The starting design is a nanobody (VHH) that sits against a helical face of its target, a DUF664 domain-containing protein from a Gammaproteobacteria bacterium. All structures and outcomes here come from computed models, not from measurement.

Target sequence: MSAPPDDLLDQLLDLVDRLRRESADYLANPGDQQLWYNRGYANGMVLALRHLQQHDRLGDRLPDEPGAVDGHVSMPWGKAYRHGETVGRRETFEITGSKSS

Starting design: QVQLVESGGGLVQAGGSLRLSCAASGFTVDTFATAWYRQAPGKEREWVAAIYGGIGIARYADSVKGRFTISRDNAKNTVYLQMNSLKPEDTAVYYCNVEVPGEDWVEENYWGQGTQVTVSA

The predicted pose of the binder on its target:
């Protein structure tokens, strides 16, 4: 089976929504590295699902603004976001059984 | 510091059950994915199951699907592997594994010491 089940995709999208809701104010909270990790993780999931061409399922769930974290990349919270993004992308490919490009 | 301690291994007859535990410290199991691997003598270490952070989605190797269940207890910071319908080919040292960043958010790989599972015919 090469395509993920619909209920698995629903669970992934529910996780995206929860993490984004919980981390909505991450830019205002640079001391909260876990918050930035969680935000990045959700963004990585969105990027992976876009790569898997799940645009209809994603709907209005756009990636975070390009450059939103550029001014923070050397700071612990910026590194947390980038690490979360890497892990979220990778784990979404693993969970869906898909190859990354 | 990150530490993983496996327990629950032992000797069991084919068809039996065991529950392995992986007690974690230095990170939280509801944030970072935790995996079980196993290694039989003379063989490469193989992935068995993973439970992913957040929603707790589980994935399994084909050889164990339907027989093994990975779960976690966030309050105890522990991951479990319930192994049912055990077969002699399940005989191996079982390891838990996590990839968590250090303080600089550079990914580091951590393994427990392993716990021996022996399934007799």
């Amino acid at each position: 089976m090469s395509a993920p089940p619909d209920d698995l995709l629903d669970q992934l999208l529910d996780l995206v929504d929860r993490l984004r809701r919980e981390s909505a104010d991450y830019l205002a909270n640079p001391g909260d590295q876990q918050l930035w990790y969680n935000r990045g993780y959700a963004n990585g999931m969105v990027l992976a699902l876009r790569h898997l061409q799940q645009h209809d399922r994603l709907g209005d769930r756009l990636p975070d603004e390009p450059g939103a974290v550029d001014g923070h990349v050397s700071m612990p919270w910026g590194k947390a976001y980038r690490h979360g993004e890497t892990v979220g992308r990778r784990e979404t490919f693993e969970i869906t059984g898909s190859k990354s490009s | 510091q990150v530490q993983l301690v496996e327990s629950g291994g032992g000797l069991v007859q084919a068809g039996g059950s065991l529950r392995l535990s992986c007690a974690a410290s230095g990170f939280t199991v509801d944030t970072f994915a935790t995996a079980w691997y196993r290694q039989a003598p003379g063989k490469e270490r193989e992935w068995v199951a993973a439970i992913y952070g957040g929603i707790g989605i589980a994935r399994y190797a084909d050889s164990v699907k339907g027989r093994f269940t990975i779960s976690r207890d966030n309050a105890k910071n522990t991951v479990y592997l319930q192994m049912n319908s055990l077969k002699p080919e399940d005989t191996a040292v079982y390891y838990c594994n996590v990839e968590v960043p250090g303080e600089d958010w550079v990914e580091e790989n951590y393994w427990g010491q392993g716990t021996q599972v022996t399934v007799s015919a």

Numbering runs sequentially along each chain rather than by an antibody scheme. In the binder's CDR1 loop, T31 and F32 rest against target Y37. In CDR2, Y52 lies against target E91, E94 and I95, I55 and I57 reach target Q11 and L8 respectively, and R59 hydrogen-bonds to the backbone of target E94. In CDR3, W105 nestles among target Q33, Y37, K79, A80 and H83, P101 touches that same histidine, and E99 and E107 form salt bridges with target R90. This design is the current lead until another improves on it.

Is the E99K, W105F variant worth pursuing for binding?

Result: No, it is predicted to bind worse. Lysine puts a positive charge where E99 pairs with target R90, and phenylalanine lacks the ring NH that lets tryptophan donate a hydrogen bond near target Q33 and P76. The variant cannot be placed reliably, and either substitution could be responsible.

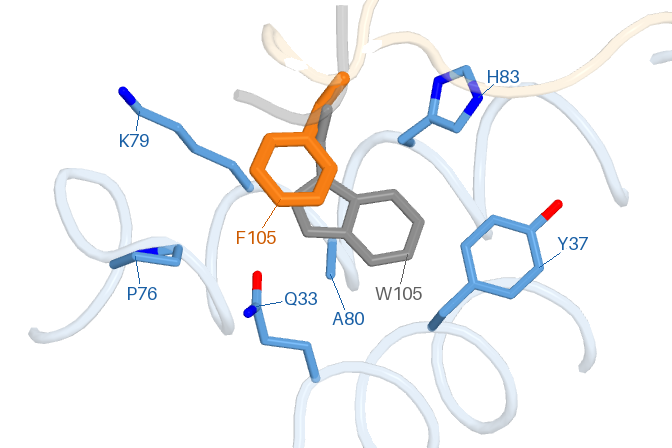
W105F is shown with target Q33, Y37, K79 and H83, the old side chain in gray, the new one in orange and target residues in blue. Only one of the repeated predictions is pictured each time, with dashes for its possible hydrogen bonds; the text counts only contacts that most of the models share.

Which direction does binding move with T31V?

Result: Downward, in the prediction. T31 lies against target Y37, and valine keeps its approximate shape while trading a hydroxyl for a methyl. The polar group may matter here, but no dependable arrangement emerges to show why.

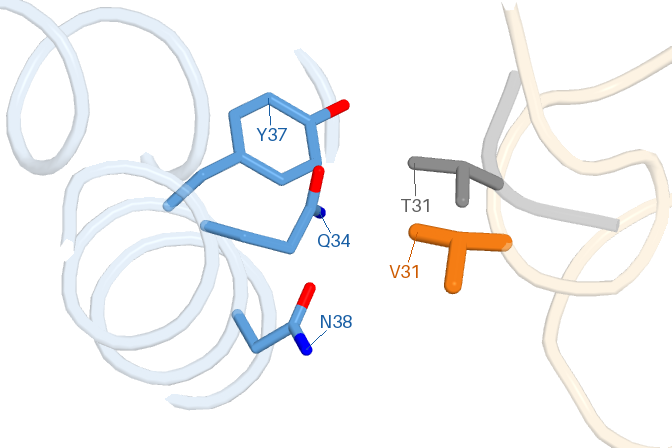
T31V is shown beside target Q34, Y37 and N38.

After Y52L and D104E, is this a worse binder than the current lead?

Result: Yes, it is expected to bind worse. Leucine removes the ring that lies along target E91 and I95 and the hydroxyl that bonds to target E94. Glutamate lengthens a side chain that only grazes target K79. The new placement is uncertain, and the two effects cannot be separated.

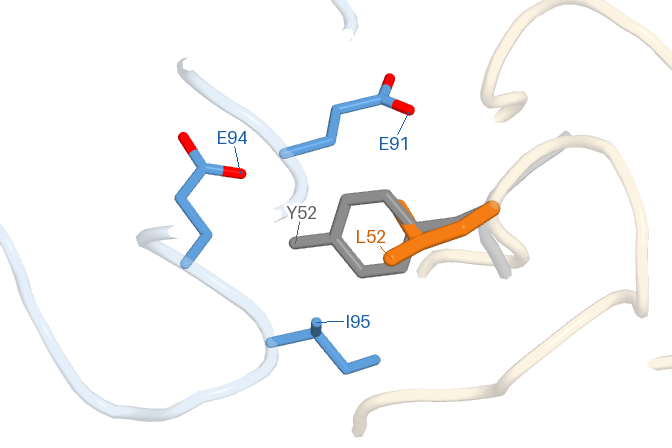
Y52L is shown with target E91, E94 and I95.

For binding to the target, is the E99W, W105L variant an upgrade or a downgrade?

Result: A predicted downgrade. Tryptophan at 99 cannot keep the salt bridge to target R90, while leucine at 105 offers less surface to target Y37 and H83 and no side-chain hydrogen bond. Either loss is a plausible cause, though the modelled complex is too uncertain to tell.

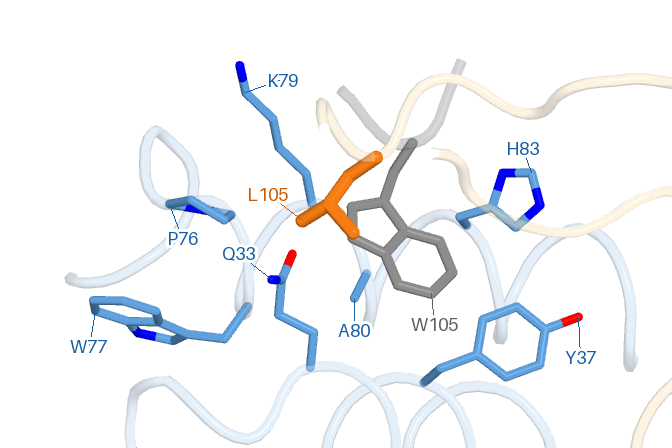
W105L is shown among target Q33, Y37, P76, K79 and H83.

Could A33W give the binder a tighter hold on the target?

Result: No, the modelled hold is looser. A33 only brushes target E91, and with tryptophan there the binder has no well-defined position. There may be too little room for so large a ring.

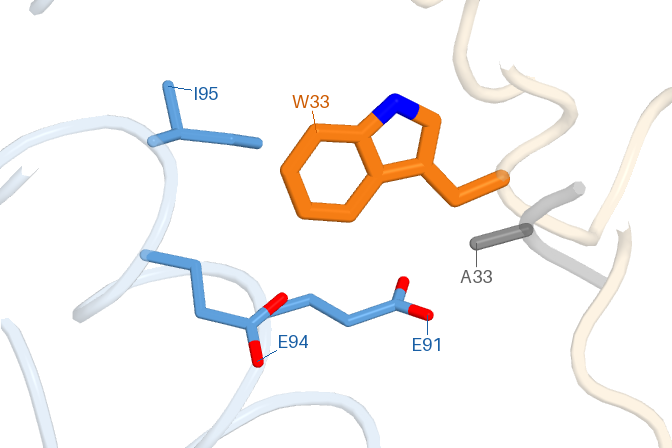
A33W is shown near target E91, E94 and I95.

Is the E99P variant worth pursuing for binding?

Result: Yes, it is predicted to bind far better, and it becomes the current lead. Proline gives up the salt bridge and hardly meets target R90. Elsewhere, binder I57 gains contact with target Q11, and W105 loses its hydrogen bond to the backbone of target P76. These contacts do not explain so large a gain. Possibly glutamate costs more to strip of water than it repays, since binder E107 already pairs with the same arginine.

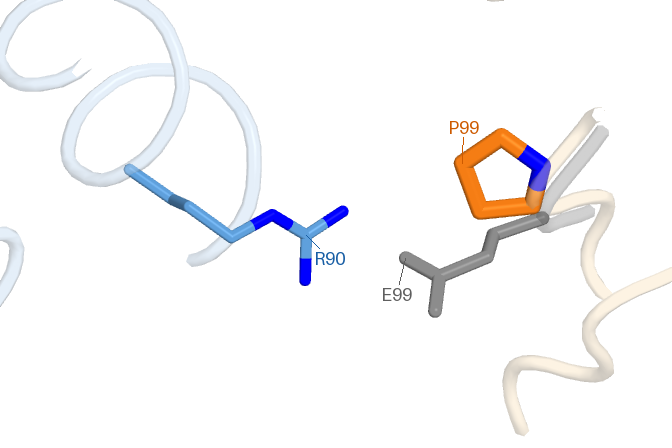
E99P is shown beside target R90.

Which direction does binding move with I57N?

Result: Nowhere much; predicted binding stays about flat, and I57 is kept. Isoleucine touches target L8, Q11, L12 and I95, whereas the polar asparagine retains only I95. Binder R59 also loses its contacts with target I95, which suggests that this set of contacts contributes little.

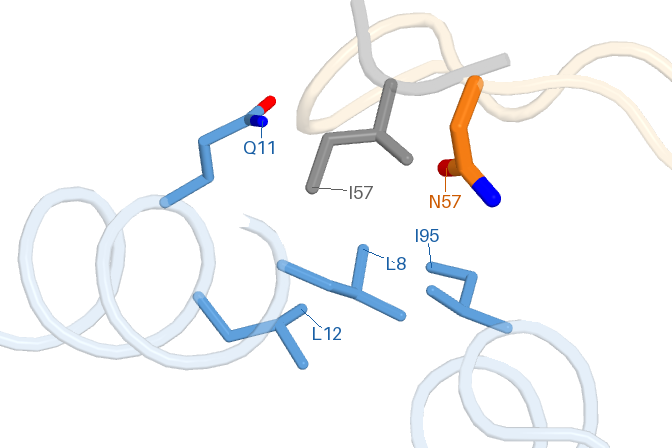
I57N is shown with target L8, Q11, L12 and I95.

After Y52F and E107D, is this a worse binder than the current lead?

Result: Yes, it is computed to bind far worse. Phenylalanine lacks the hydroxyl that bonds to target E94, and aspartate shortens the acid that reaches target R90 and leans on H83. Both polar links may suffer, but no trustworthy placement confirms this, and neither substitution can be singled out.

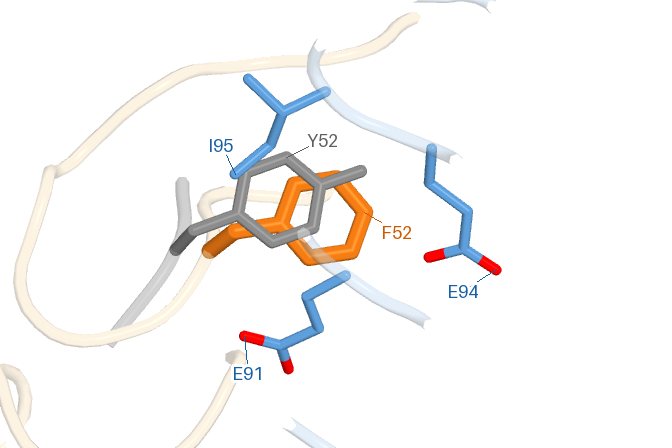
Y52F is shown with target E91, E94 and I95.

For binding, is the P99A, N109S variant an upgrade or a downgrade?

Result: Neither; it is a predicted sideways move, and the current lead stands. Alanine loses proline's faint touch on target R90, and position 109 has no lasting target contact with either side chain. This hints that the earlier gain does not depend on proline's rigid ring.

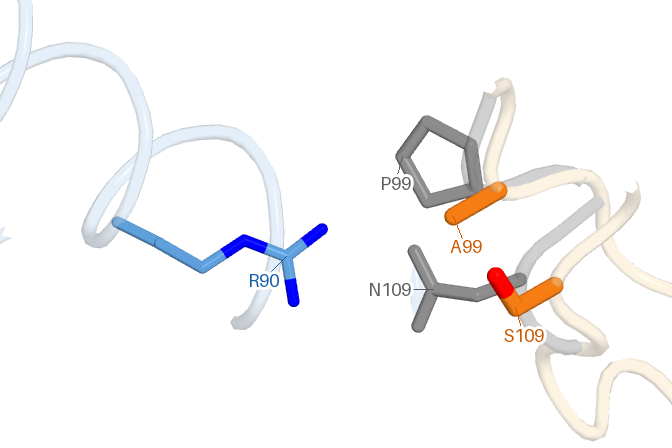
P99A and N109S are shown with target R90.

Could Y52K give the binder a tighter hold on the target?

Result: No, the predicted hold is far looser, with no clear binding position. Lysine might seem a match for target E91 and E94, but its flexible, charged chain probably replaces tyrosine's packing against them and target I95 poorly. Opposite charge alone does not appear to be enough.

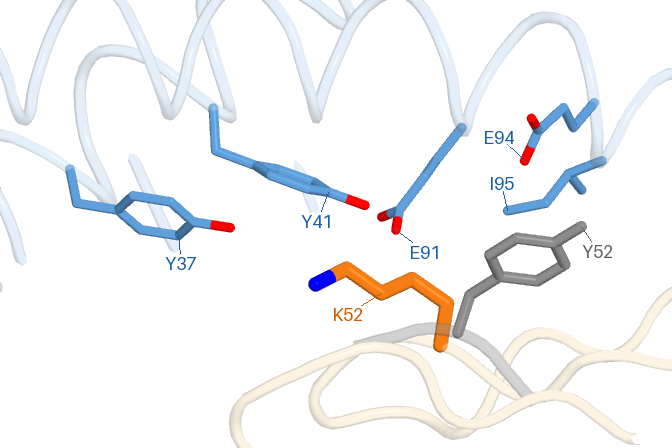
Y52K is shown with target Y37, Y41, E91, E94 and I95.

Is the D104S variant worth pursuing for binding?

Result: No, it is expected to bind worse. In the current lead, D104 lies against target K79 and forms a salt bridge with it. Neutral serine scarcely reaches that lysine, and binder R59 slips off target I95. The lost charge pair is the likeliest cause.

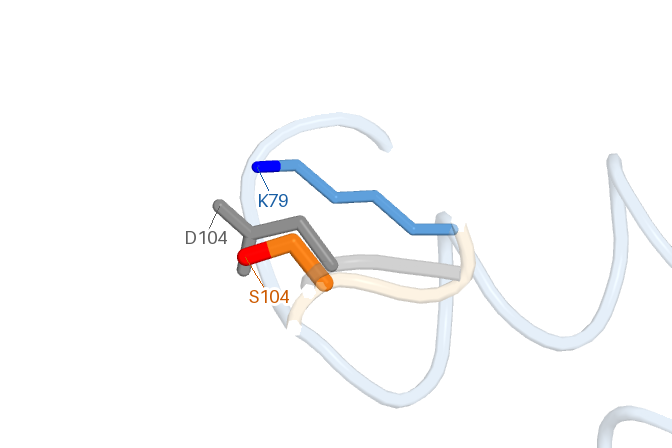
D104S is shown beside target K79.

Which direction does binding move with G54L?

Result: Upward, in the prediction, so G54L joins E99P in the current lead. Glycine only skims target R18, while leucine settles against the ring of target Y41. Binder I55 gains contact with target Y41 and I95, and R59 with target E94, although I57 leaves target L8 and R59 loses a hydrogen bond to the backbone of target I95. Covering more nonpolar surface probably outweighs those losses.

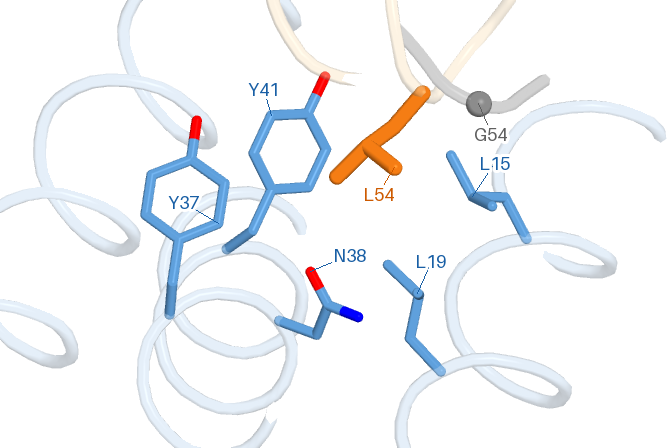
G54L is shown among target L15, L19, Y37, N38 and Y41.

After P99A alone, is this a worse binder than the current lead?

Result: No, it is predicted to bind about the same, and proline stays. Again only a glancing contact with target R90 disappears. Since alanine serves about as well, the benefit at 99 seems to come from replacing glutamate with something small and neutral.

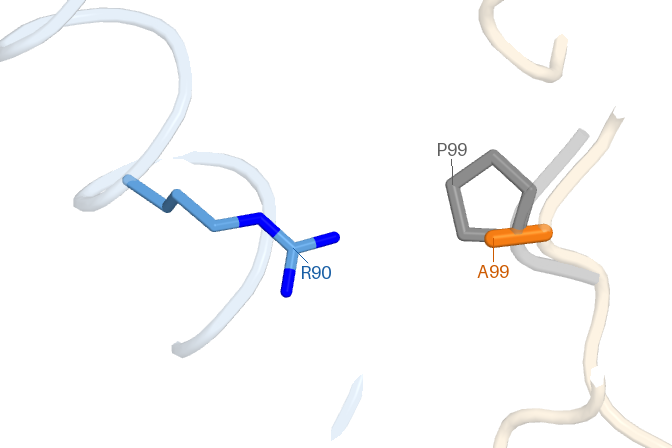
P99A is shown beside target R90.

For binding to the target, is the F32D variant an upgrade or a downgrade?

Result: A large predicted downgrade. F32 rests against target Y37, whereas aspartate finds no stable partner on the target. Binder D104 gains a salt bridge with target K79, but that apparently cannot make up for exchanging an aromatic contact for a short, charged side chain.

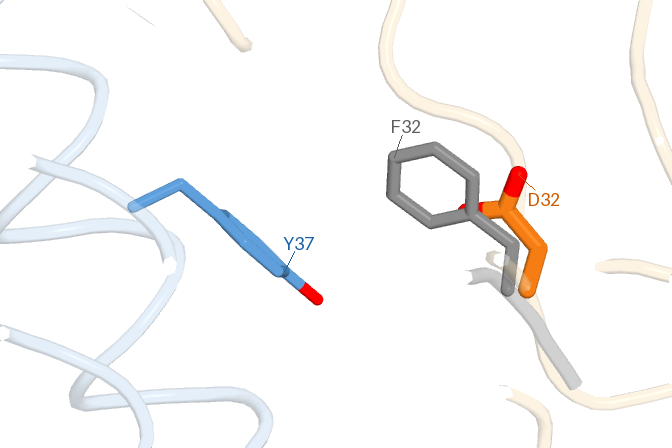
F32D is shown beside target Y37.

Could I55K with R59L give the binder a tighter hold?

Result: No, the computed hold is far looser. I55 occupies a largely nonpolar patch of target L12, L15, Y41 and I95, where lysine's charge would be costly to bury. Leucine at 59 lacks arginine's means of bonding to the backbone of target E94. The variant has no reliable placement, and either change may contribute.

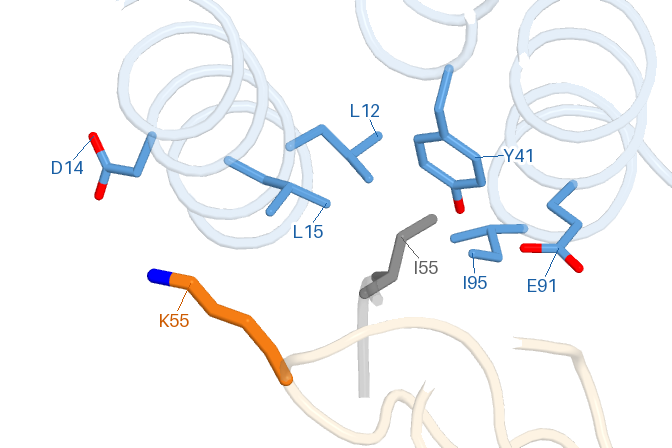
I55K, laid onto the earlier design's pose, is shown with target L12, L15, Y41 and I95.

Is W105F on its own worth pursuing for binding?

Result: No, it is predicted to bind worse. Tryptophan spans target Q33, Y37, K79, A80 and H83 and hydrogen-bonds to Q33, while phenylalanine touches only target P76 and K79. Binder R59 also lets go of target E94. New contacts from L54 to target Y37 and from E107 to target H83 do not compensate, suggesting that this site suits the larger, hydrogen-bonding ring.

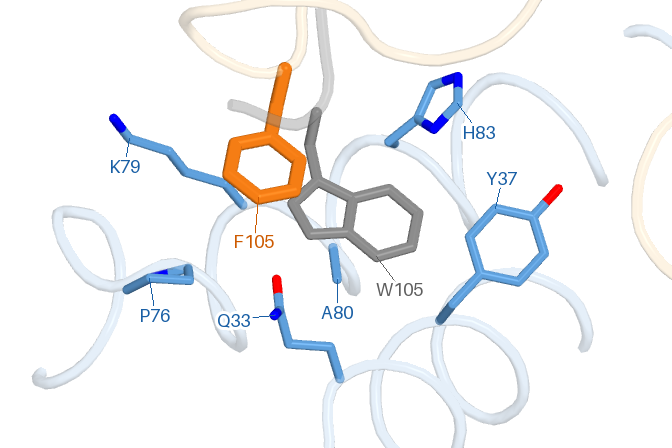
W105F is shown among target Q33, Y37, P76, K79, A80 and H83.

Which direction does binding move with Y52M and R59H?

Result: Upward, as modelled, and both enter the current lead. Methionine loses tyrosine's hydrogen bond to target E94 but lies along target E91, E94 and I95. Histidine bonds to E94 and touches I95. Nearby, the backbone of binder G53 gains a hydrogen bond to target E91, and L54 adds target L19 and Y37, though I55 leaves target I95. A flexible, nonpolar methionine may let the loop settle while histidine supplies the polar link, but the credit belongs to the pair.

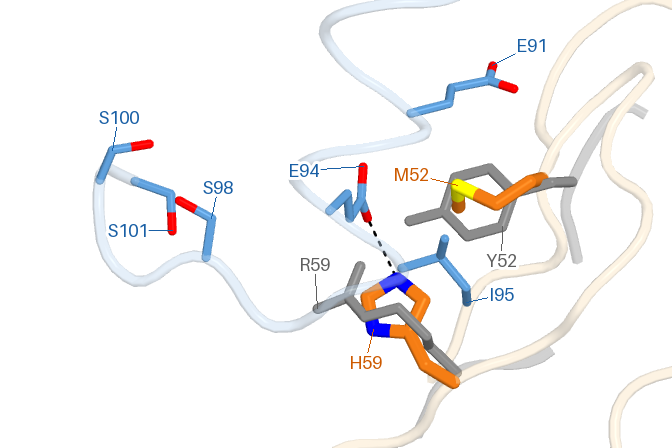
Y52M and R59H are shown with target E91, E94 and I95.

After I55L, is this a worse binder than the current lead?

Result: Yes, it is expected to bind worse. Isoleucine contacts target L12, L15, Y41, M45 and E91, and leucine keeps only L12 and L15. The backbone hydrogen bonds from binder positions 54 and 55 to target Y41 vanish, as do the bond from G53 to target E91 and I57's contact with target L8. The two side chains are equal in size, so isoleucine's branch next to the backbone probably helps seat the loop.

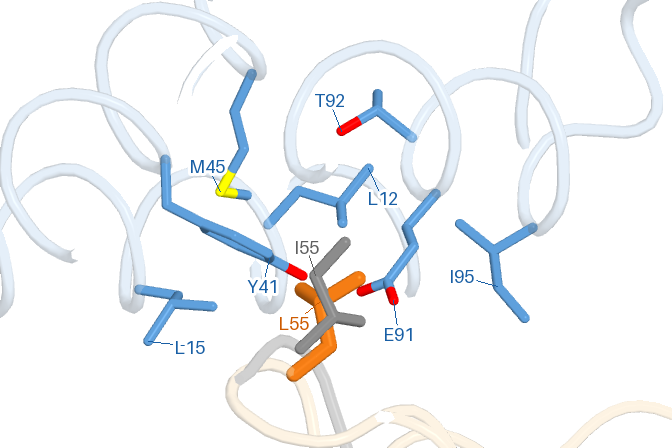
I55L is shown among target L12, L15, Y41, M45 and E91.

For binding, is the L54S variant an upgrade or a downgrade?

Result: A large predicted downgrade. Leucine covers target L19, Y37, N38 and Y41, and with small, polar serine the binder cannot be positioned with any certainty. As glycine also does worse than leucine, this spot appears to reward nonpolar bulk.

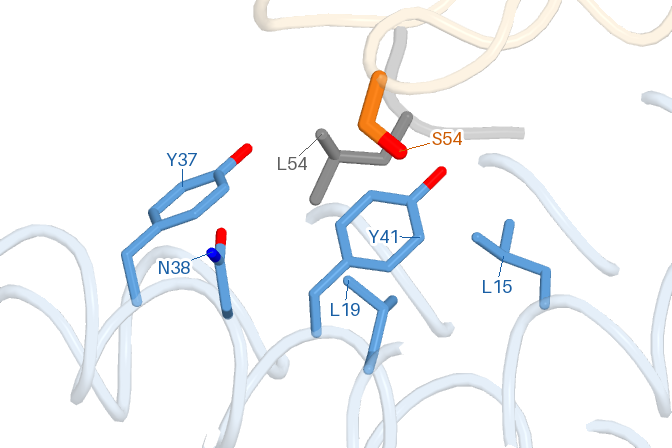
L54S is shown among target L15, L19, Y37, N38 and Y41.

The best design overall carries Y52M, G54L, R59H and E99P. It is predicted to bind far better than the starting design, and its interface is modelled with confidence.

Final design: QVQLVESGGGLVQAGGSLRLSCAASGFTVDTFATAWYRQAPGKEREWVAAIMGLIGIAHYADSVKGRFTISRDNAKNTVYLQMNSLKPEDTAVYYCNVPVPGEDWVEENYWGQGTQVTVSA

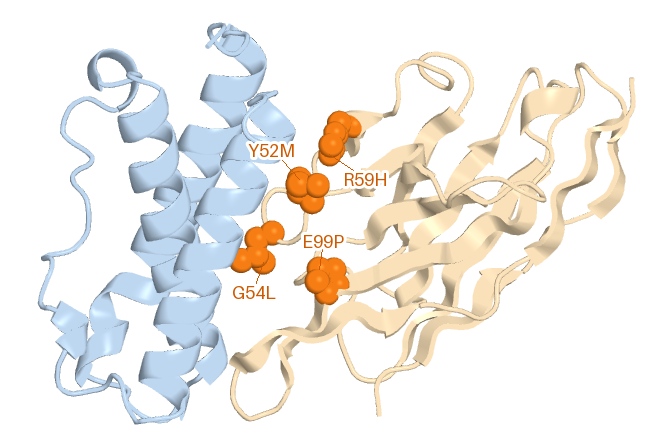
The whole final complex is shown with the target in pale blue, the binder in pale orange and the side chains that differ from the start as orange spheres.

Against this target, the predictions favor a nonpolar CDR2 tip, with leucine at 54 against target L19, Y37 and Y41, isoleucine at 55 against target L12, L15 and M45, and the loop backbone bonded to target Y41 and E91. Beside it, they favor methionine at 52 together with histidine at 59, covering target E94 and I95. The other loops do best with threonine at 31 and an aromatic ring at 32 against target Y37, tryptophan at 105, aspartate at 104 near target K79, and a small neutral residue at 99. Glutamate at 107 keeps the salt bridge to target R90, though it is never tested alone, while positions 57 and 109 look more tolerant.

The predictions argue against aspartate at 32, lysine at 52, glutamate at 99, great bulk at 33 and a small polar residue at 54. Even conservative substitutions at 31, 55 and 105 weaken predicted binding.